Designing a minibinder against an IS150 InsJ-like helix-turn-helix protein

This site asks a binder to deal with several kinds of chemistry at once. It presents exposed aromatic side chains, glycine-containing loops with accessible backbone, and a cluster of arginines. Nonpolar surfaces gain from being covered, while polar and charged groups need new partners when they lose their water.

The target was the insertion element IS150 protein InsJ-like helix-turn-helix domain-containing protein from Paracoccus salipaludis, and the binder was a helical protein of 88 residues. All structures and binding effects described here were computed, and none were measured.

Target sequence: MVIQSRIISSDDLSNPPLKPPLPDSAELRERYETVRSINSFAFGLGLQRADAIKALKNAGIDIYEEIARAWQKGTSVRELSRCHGVGRDTISRWIRRTGRAVPIANSRKRYDEQVVVNVYQETRSCNRAAKAAHVAWRTAKMVLVRHGLWADE

Starting binder sequence: MSENEREMREAERELREFNEEFHRKSREFLRALEAGRVTPELFAEFMRLKNKADDLIEEMEEFPEAERLRETAREVMELLREILRRAR

Structure prediction before any mutation:
């Protein structure tokens, strides 16, 4: 991590760029290989994480696949999370996007299905159930279908 | 137009606006860092907040109508504004 000493030395910008161009593919790969952290890479380029991931893919580095392969070789989700500056649940989700079977802990659902069910039974509204559980309408509908509460329409 | 379709479009707009504003402020912080106005402690605070914001954006894309995530996004933005004030 060389963030303080190198970056501070270039502090004389009087006219910050409004729309900086992306470096070419070779430079993108080199920058990423220097930091090996998608969070640091994205920050240094001034890009949102999703755009940085796309830029790397266009430059020949598939971040999801790189992380998934490291996981398969024994690097833990926790270590990948620390190295990349990415939450553990996000790392697990990224690995799953590549088709690998990452175990899901029972307590790792991002919402409580029972809230969906209870609010729907009280209000007869999928939208209110979704709002109460902080989920998308489609997710709430899926829960209701699984619990036999949704009429086919 | 169903109520659900209207709410979905509003949620997508809020996510886009949060994404864009976070991006603008992240670039502002990068400029402050390059100008030598950022202590190591402040940099660490910003990077932790950036990690949280990036993960939050992905969660909001998956669950756009979740009010808790939108409330968290507002909190993240307020913390980011405070960090930028300290970087002046």
């Amino acid at each position: 991590m060389v963030i303080q000493s190198r970056i501070i030395s270039s502090d004389d910008l009087s006219n910050p760029p409004l729309k900086p161009p992306l470096p070419d593919s070779a430079e993108l790969r080199e920058r990423y290989e220097t930091v090996r952290s998608i969070n640091s890479f994205a920050f240094g380029l001034g890009l949102q994480r999703a755009d940085a991931i796309k830029a790397l893919k266009n430059a020949g580095i598939d971040i999801y696949e790189e992380i998934a392969r490291a996981w398969q070789k024994g690097t833990s989700v926790r270590e990948l999370s620390r190295c990349h500056g990415v939450g553990r649940d996000t790392i697990s989700r990224w690995i799953r996007r590549t088709g690998r079977a990452v175990p899901i802990a029972n307590s790792r659902k991002r919402y409580d299905e029972q809230v969906v069910v209870n609010v729907y039974q009280e209000t007869r509204s999928c939208n209110r159930a979704a709002k109460a559980a902080h989920v998308a309408w489609r997710t709430a509908k899926m829960v209701l279908v699984r619990h036999g509460l949704w009429a086919d329409e | 137009m169903s109520e659900n379709e209207r709410e979905m479009r509003e949620a997508e707009r809020e996510l886009r606006e949060f994404n864009e504003e976070f991006h603008r402020k992240s670039r502002e912080f990068l400029r402050a860092l390059e100008a030598g106005r950022v202590t190591p402690e402040l940099f660490a605070e910003f990077m932790r907040l950036k990690n949280k914001a990036d993960d939050l954006i992905e969660e909001m894309e998956e669950f756009p109508e979740a009010e808790r995530l939108r409330e968290t996004a507002r909190e993240v933005m307020e913390l980011l504004r405070e960090i930028l004030r300290r970087a002046r």

In the starting model, binder F29, L30 and L33 on helix 1 and F43, F46, M47 and K50 on helix 2 gathered around the target's own F43. Binder H23 lay against the target loop running from G46 to Q48, and farther along helix 2, binder D55 and E58 faced the arginines. Each variant was made from the current lead and compared with it, beginning with this starting design.

Variant 1. N4D, near the beginning of binder helix 1, was predicted to be neutral. The asparagine had no steady contact with the target, and the aspartate only grazed target R124, S125, C126 and N127. A negative charge near an arginine can look attractive, but no salt bridge formed at this peripheral spot. The mutation was not kept.

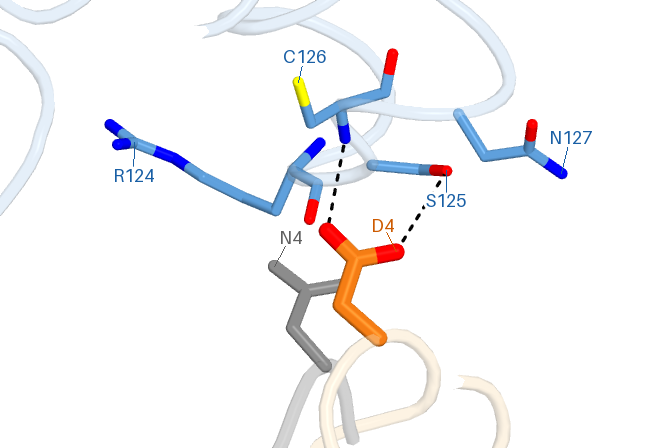
N4D near target R124, S125, C126 and N127, with the old binder overlaid on the new pose, the old side chain in gray, the new one in orange and target residues in blue. Throughout, dashed lines are the polar contacts of just the one model drawn; some don't hold up in repeat predictions, and the text doesn't count them.

Variant 2. S26R, also on helix 1, was computed to be neither favorable nor unfavorable. The serine had only brushed target F43. The longer arginine hydrogen-bonded to the backbone of target L47 and packed against L47 and Q48, but the pose shifted and binder H23 lost its packing on those same residues. The new contacts seem to have replaced existing ones without adding anything, and the lead stayed as it was.

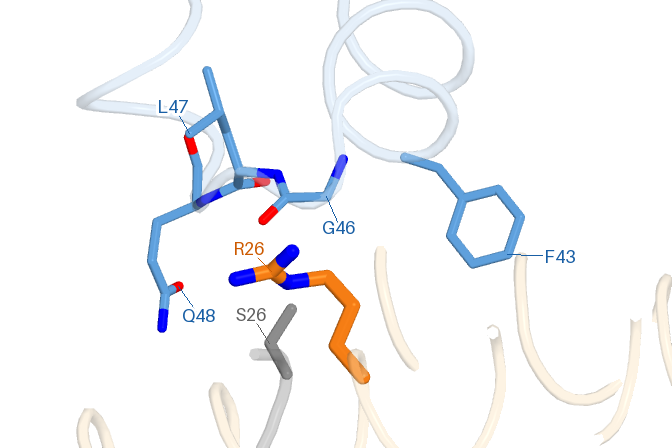
S26R shown with target F43, G46, L47 and Q48.

Variant 3. With G36D, in the loop between helices 1 and 2, the design was expected to be a weaker binder. The glycine had lightly touched target I8, whereas the aspartate found no steady partner. The binder moved, and its H23, F29 and M47 lost their packing on target L47, F43 and N39, respectively. Glycine can adopt backbone angles that are costly for other residues, so the mutation may have disturbed the turn that positions the helices. It was discarded.

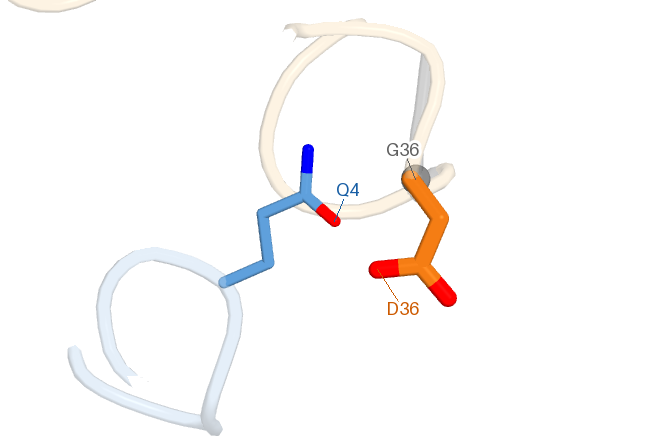
G36D and target Q4, with the old binder superimposed on the new pose.

Variant 4. E58D shortened an acidic side chain on helix 2 and was predicted to be deleterious. The glutamate had formed salt bridges with target R49, R93 and R97, and had both hydrogen-bonded to and packed against target W94. Aspartate kept R93, R97 and the hydrogen bond, but lost R49 and the packing on the tryptophan. The pose also shifted, and binder M47 came off target N39. Since the charge was unchanged, the likely problem was reach, and the lead kept its glutamate.

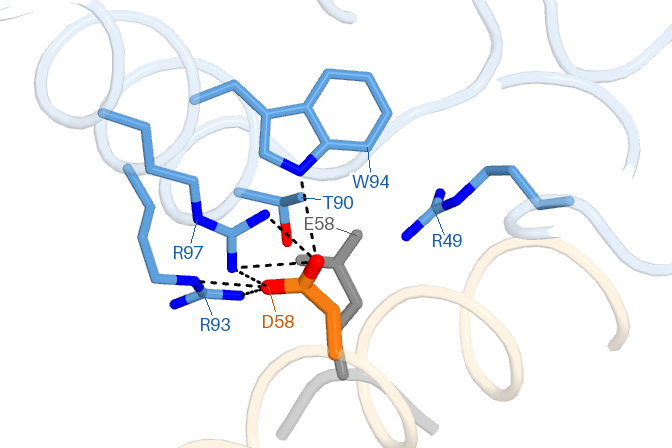
E58D among target R49, T90, R93, W94 and R97.

Variant 5. E58Q was computed to be strongly unfavorable. The variant could not be placed on the target with confidence, so there were no reliable new contacts to examine. Glutamine is about the same size as glutamate and can still hydrogen-bond, but it cannot form salt bridges with target R49, R93 and R97. Together with the aspartate result, this suggested that length mattered here and charge mattered more.

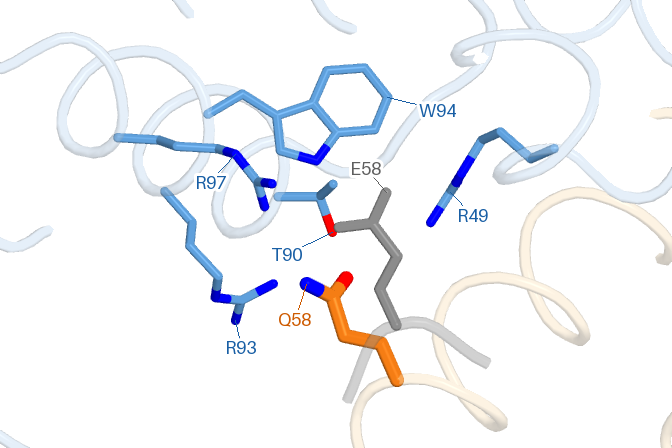
E58Q with target R49, T90, R93, W94 and R97 around it.

Variant 6. Putting an aromatic ring at the same position, E58Y, was predicted to be very harmful. Once again no trustworthy binding mode emerged. In principle, tyrosine could stack with target W94 or make cation-pi interactions with the arginines, but nothing indicated that these could stand in for the glutamate's salt bridges. Losing the charge while adding bulk was the probable cause, and E58 stayed.

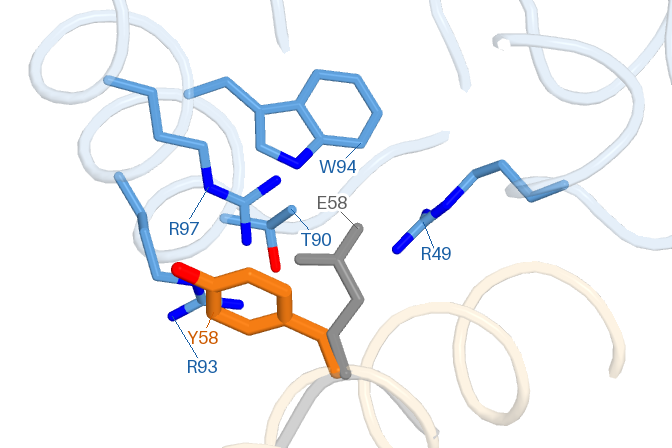
E58Y overlaid on the earlier design's pose, with target R49, T90, R93, W94 and R97.

Variant 7. E20N, on helix 1, was predicted to be harmless but no improvement. Neither glutamate nor asparagine made steady contact with the target, although the pose moved. Removing a negative charge therefore had a very different effect here than at position 58, presumably because this acid had no partner to lose. The lead was unchanged.

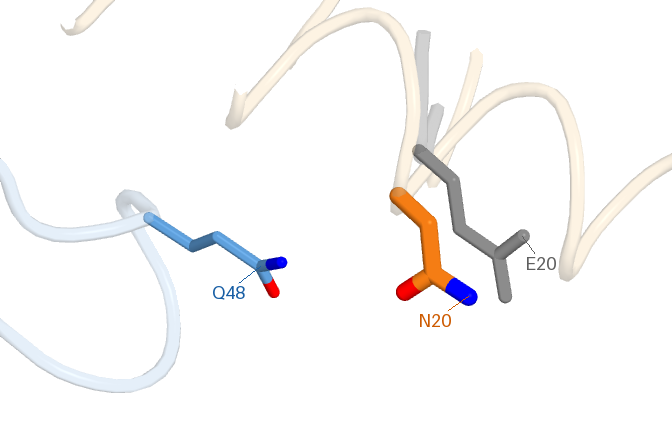
E20N shown with target Q48.

Variant 8. N51H, on helix 2, gave a design expected to be a much weaker binder. The asparagine had packed against target G85 and hydrogen-bonded to its backbone, while the histidine variant had no dependable pose. A residue lying this close to the target's main chain may have little room for a rigid, polar ring, though no clash could be established without a reliable structure. The mutation was rejected.

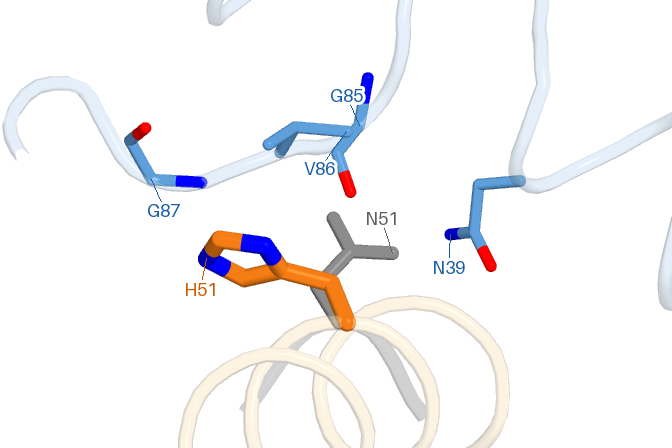
N51H placed on the earlier design's pose, beside target N39, G85, V86 and G87.

Variant 9. N4Q was computed to be neutral. The pose shifted, but the glutamine, like the asparagine before it, had no lasting contact with the target. A slightly longer amide at the tip of helix 1 apparently had nothing to reach, and the starting design remained the current lead.

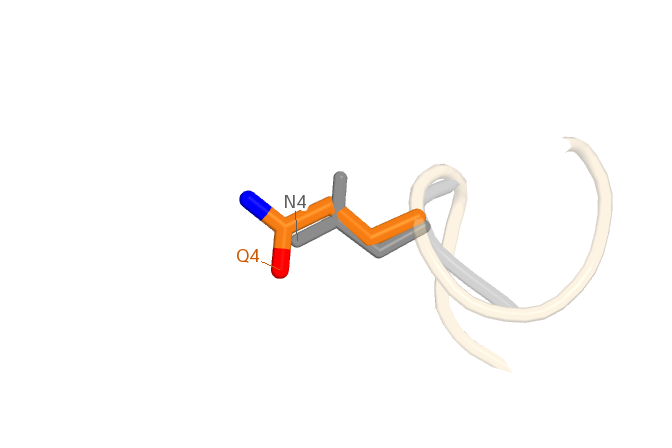
N4Q with the old binder overlaid on the new pose and no target residue close enough to be drawn.

Variant 10. H23Y, on helix 1, was predicted to be beneficial. The histidine had packed on target L47 and Q48 and hydrogen-bonded to the backbone of G46. Tyrosine kept the packing, and in the shifted pose it was binder R27 that bonded to the G46 backbone. On helix 2, binder K50 gained packing on target A42, and binder N51 gained a hydrogen bond to R49 while losing its packing on G85. Binder D54 lost its backbone hydrogen bond to target R49, and D55 lost its bond to the backbone of G87. The larger ring may have covered the loop better, but with so much rearranged, no single contact explained the gain. This variant became the current lead.

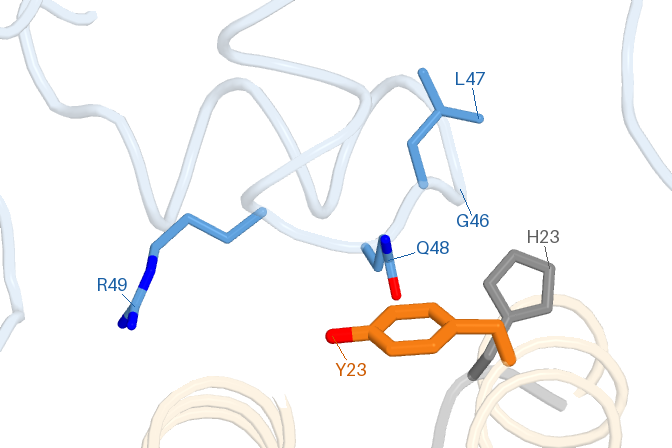
H23Y beside target G46, L47, Q48 and R49.

Variant 11. E3Q, at the start of helix 1, was computed to be unfavorable relative to the new lead. Neither residue had a steady target contact. The pose changed, with binder A66 now packing on target W137 and binder E67 making a backbone hydrogen bond to N127, so the contacts did not account for the decline. One possibility is that the acid helped stabilize the helix, as negative charges near a helix N-terminus often do. E3 was retained.

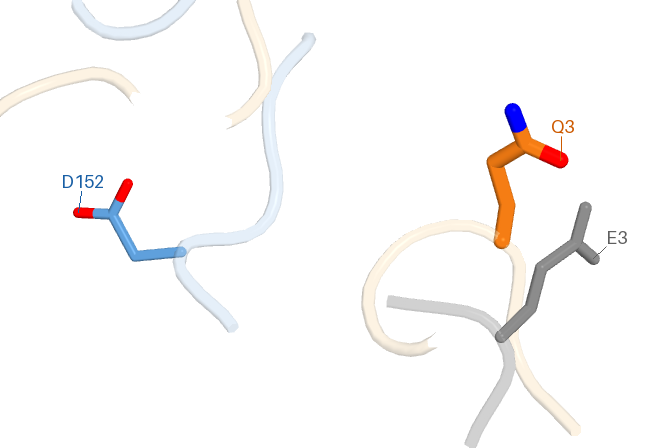
E3Q shown with target D152.

Variant 12. N4R was predicted to be harmful. In the current lead, the asparagine just skimmed target A151 and D152, while the arginine made no steady contact and the pose shifted. So little was lost that the contacts offer no real explanation. Aspartate and glutamine had been tolerated in the starting design, so a positive charge at this end of the helix may have been the difficulty. The mutation was dropped.

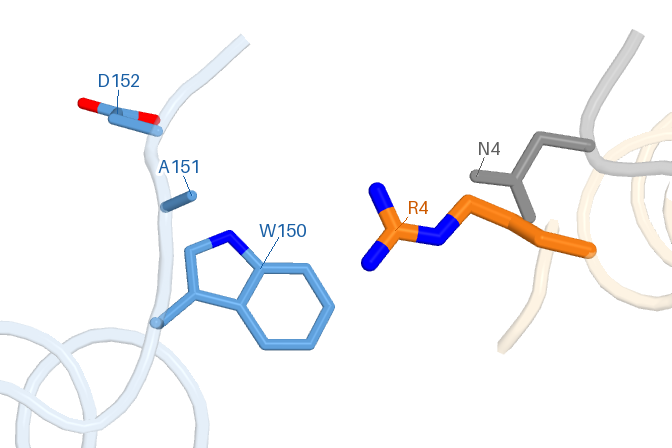
N4R with target W150, A151 and D152.

Variant 13. With Y23R, the design was expected to bind far more weakly. The tyrosine's packing on target L47 and Q48 disappeared, and the arginine made no steady contact in its place. As the binder moved, its R27 also lost hold of target P20 and G46, and a regained hydrogen bond from binder N51 to the target G85 backbone did not compensate. Histidine and tyrosine had both rested on this loop, which suggests that it suits a flat ring better than a flexible, charged chain. Y23 stayed in the lead.

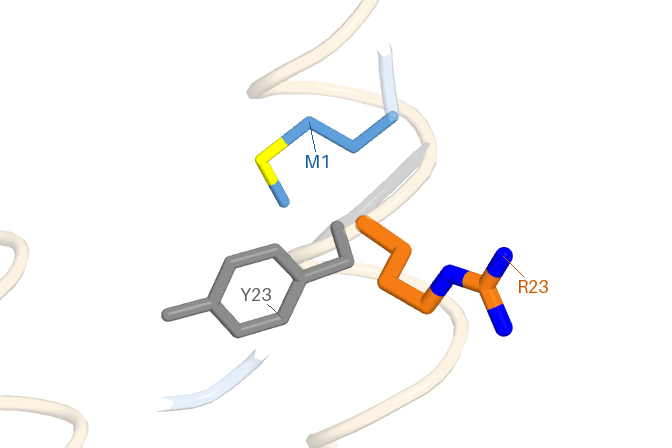
Y23R and target M1, with the old binder superimposed on the new pose.

Variant 14. E58L was predicted to be severely deleterious. The glutamate's salt bridges to target R49, R93 and R97 and its hydrogen bond to W94 were gone, and in the altered pose the leucine made only glancing contact with R49. A hydrocarbon side chain offers the arginines no charged partner. This fitted the pattern at position 58, where every uncharged replacement had fared worse than the shorter acid, and the lead was left alone.

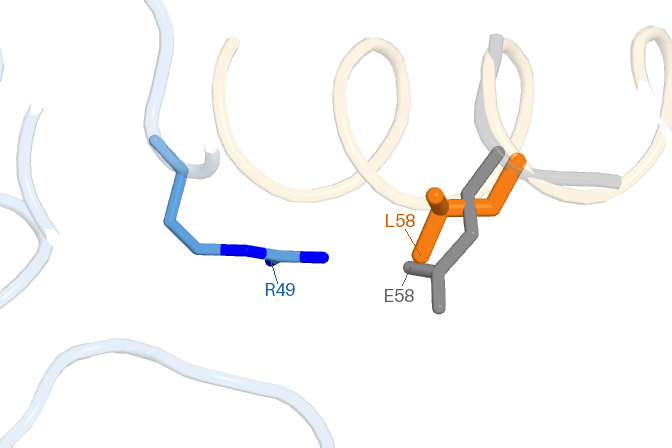
E58L and target R49, with the old binder overlaid on the new pose.

Variant 15. D55L, about one helical turn before E58, was computed to be highly unfavorable. The aspartate had formed a salt bridge with target R49 and a hydrogen bond with T90. Leucine is similar in shape but can do neither, and the variant yielded no convincing pose. The carboxylate was probably what made this position work, so the mutation was not adopted.

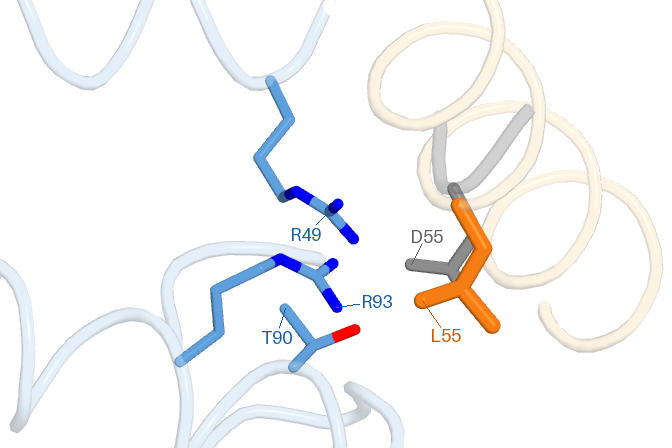
D55L placed on the earlier design's pose, with target R49, T90 and R93.

Variant 16. A large loss of binding was predicted for D55W. Its placement on the target was also too uncertain to interpret. Tryptophan removed the charge that had paired with target R49 and put a bulky ring where the aspartate had bonded to T90. Crowding may have contributed, but the much smaller leucine had also done badly, pointing to the missing acid as the common cause. D55 was kept.

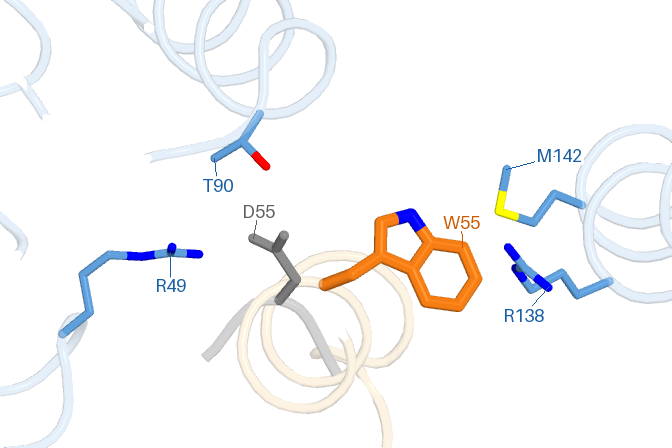
D55W overlaid on the earlier design's pose, with target R49, T90, R138 and M142.

Variant 17. N51I, on helix 2, was predicted to be helpful. In the current lead, the asparagine hydrogen-bonded to target R49, and isoleucine gave that up to pack against target G85 and V86. Binder Y23 now packed on target G46 and bonded to its backbone, while binder K50 traded its packing on A42 for a hydrogen bond to the N39 backbone. Binder D54 lost a hydrogen bond to the backbone of R49. A compact, branched hydrocarbon plausibly fitted the glycine-valine surface better than either asparagine or histidine, although histidine had been tried only before H23Y. This variant became the current lead, carrying both H23Y and N51I.

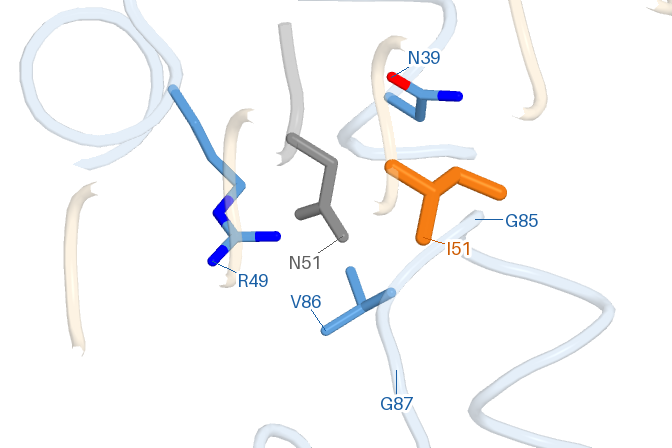
N51I with target N39, R49, G85, V86 and G87.

Variant 18. M77Q, on helix 3, was predicted to be neutral. Neither side chain made steady contact with the target. Binder E67 picked up some packing on target N127, but this brought no clear benefit. The position appeared to lie outside the interface, and the mutation was not carried forward.

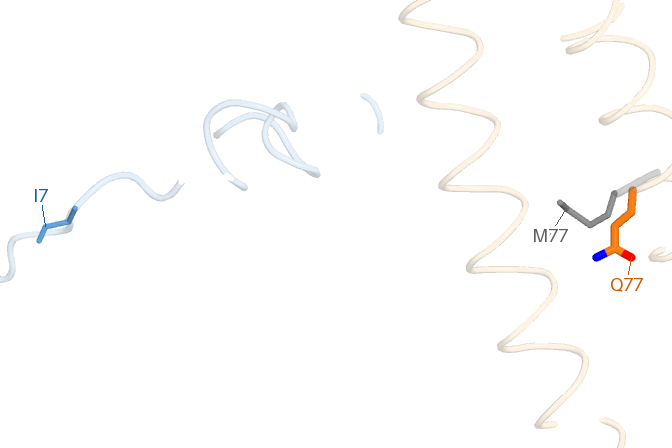
M77Q shown with target I7.

The best design overall was variant 17, which differed from the start only by H23Y and N51I. It was expected to be a much stronger binder than the starting design, and its interface was modelled with confidence.

Final binder sequence: MSENEREMREAERELREFNEEFYRKSREFLRALEAGRVTPELFAEFMRLKIKADDLIEEMEEFPEAERLRETAREVMELLREILRRAR

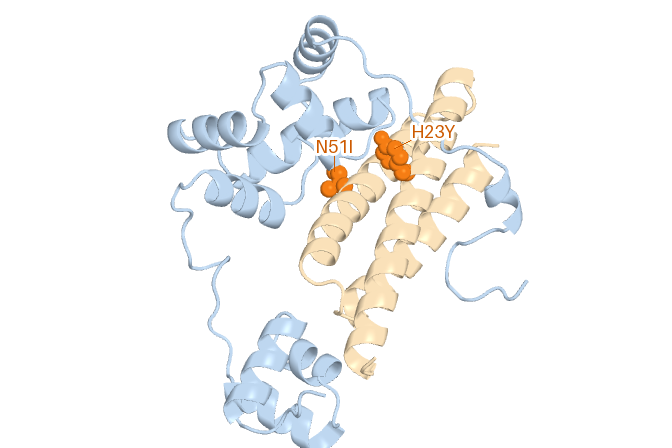
The whole final complex, with the target in pale blue, the binder in pale orange and the side chains that differ from the start as orange spheres.

For a binder against this target, the predictions favor acids facing the arginine cluster. Binder position 58 did best as glutamate, which had both the charge and the length to engage target R49, R93, R97 and W94. Position 55 did best as aspartate, which in the final model paired with target R49 and hydrogen-bonded to T90 and the G87 backbone. At the target's loops, the predictions favor close packing, with tyrosine at binder position 23 against target G46, L47 and Q48, and isoleucine at position 51 against target G85 and V86.

Binder F29, L30, L33, F43, F46, M47 and K50 still enclosed target F43 in the final model, with K50 also bonding to N39 and binder R27 reaching target L18, P20 and G46. These positions were never mutated, so the case for keeping them rests on their modelled contacts alone.

The predictions argue most strongly against uncharged replacements at binder positions 55 and 58, arginine at 23 and histidine at 51. They also disfavor shortening E58, putting aspartate in place of the loop glycine at 36, and making the start of helix 1 more positive. The other mutations tried at positions 4, 20, 26 and 77 brought no predicted gain, even when they added contacts.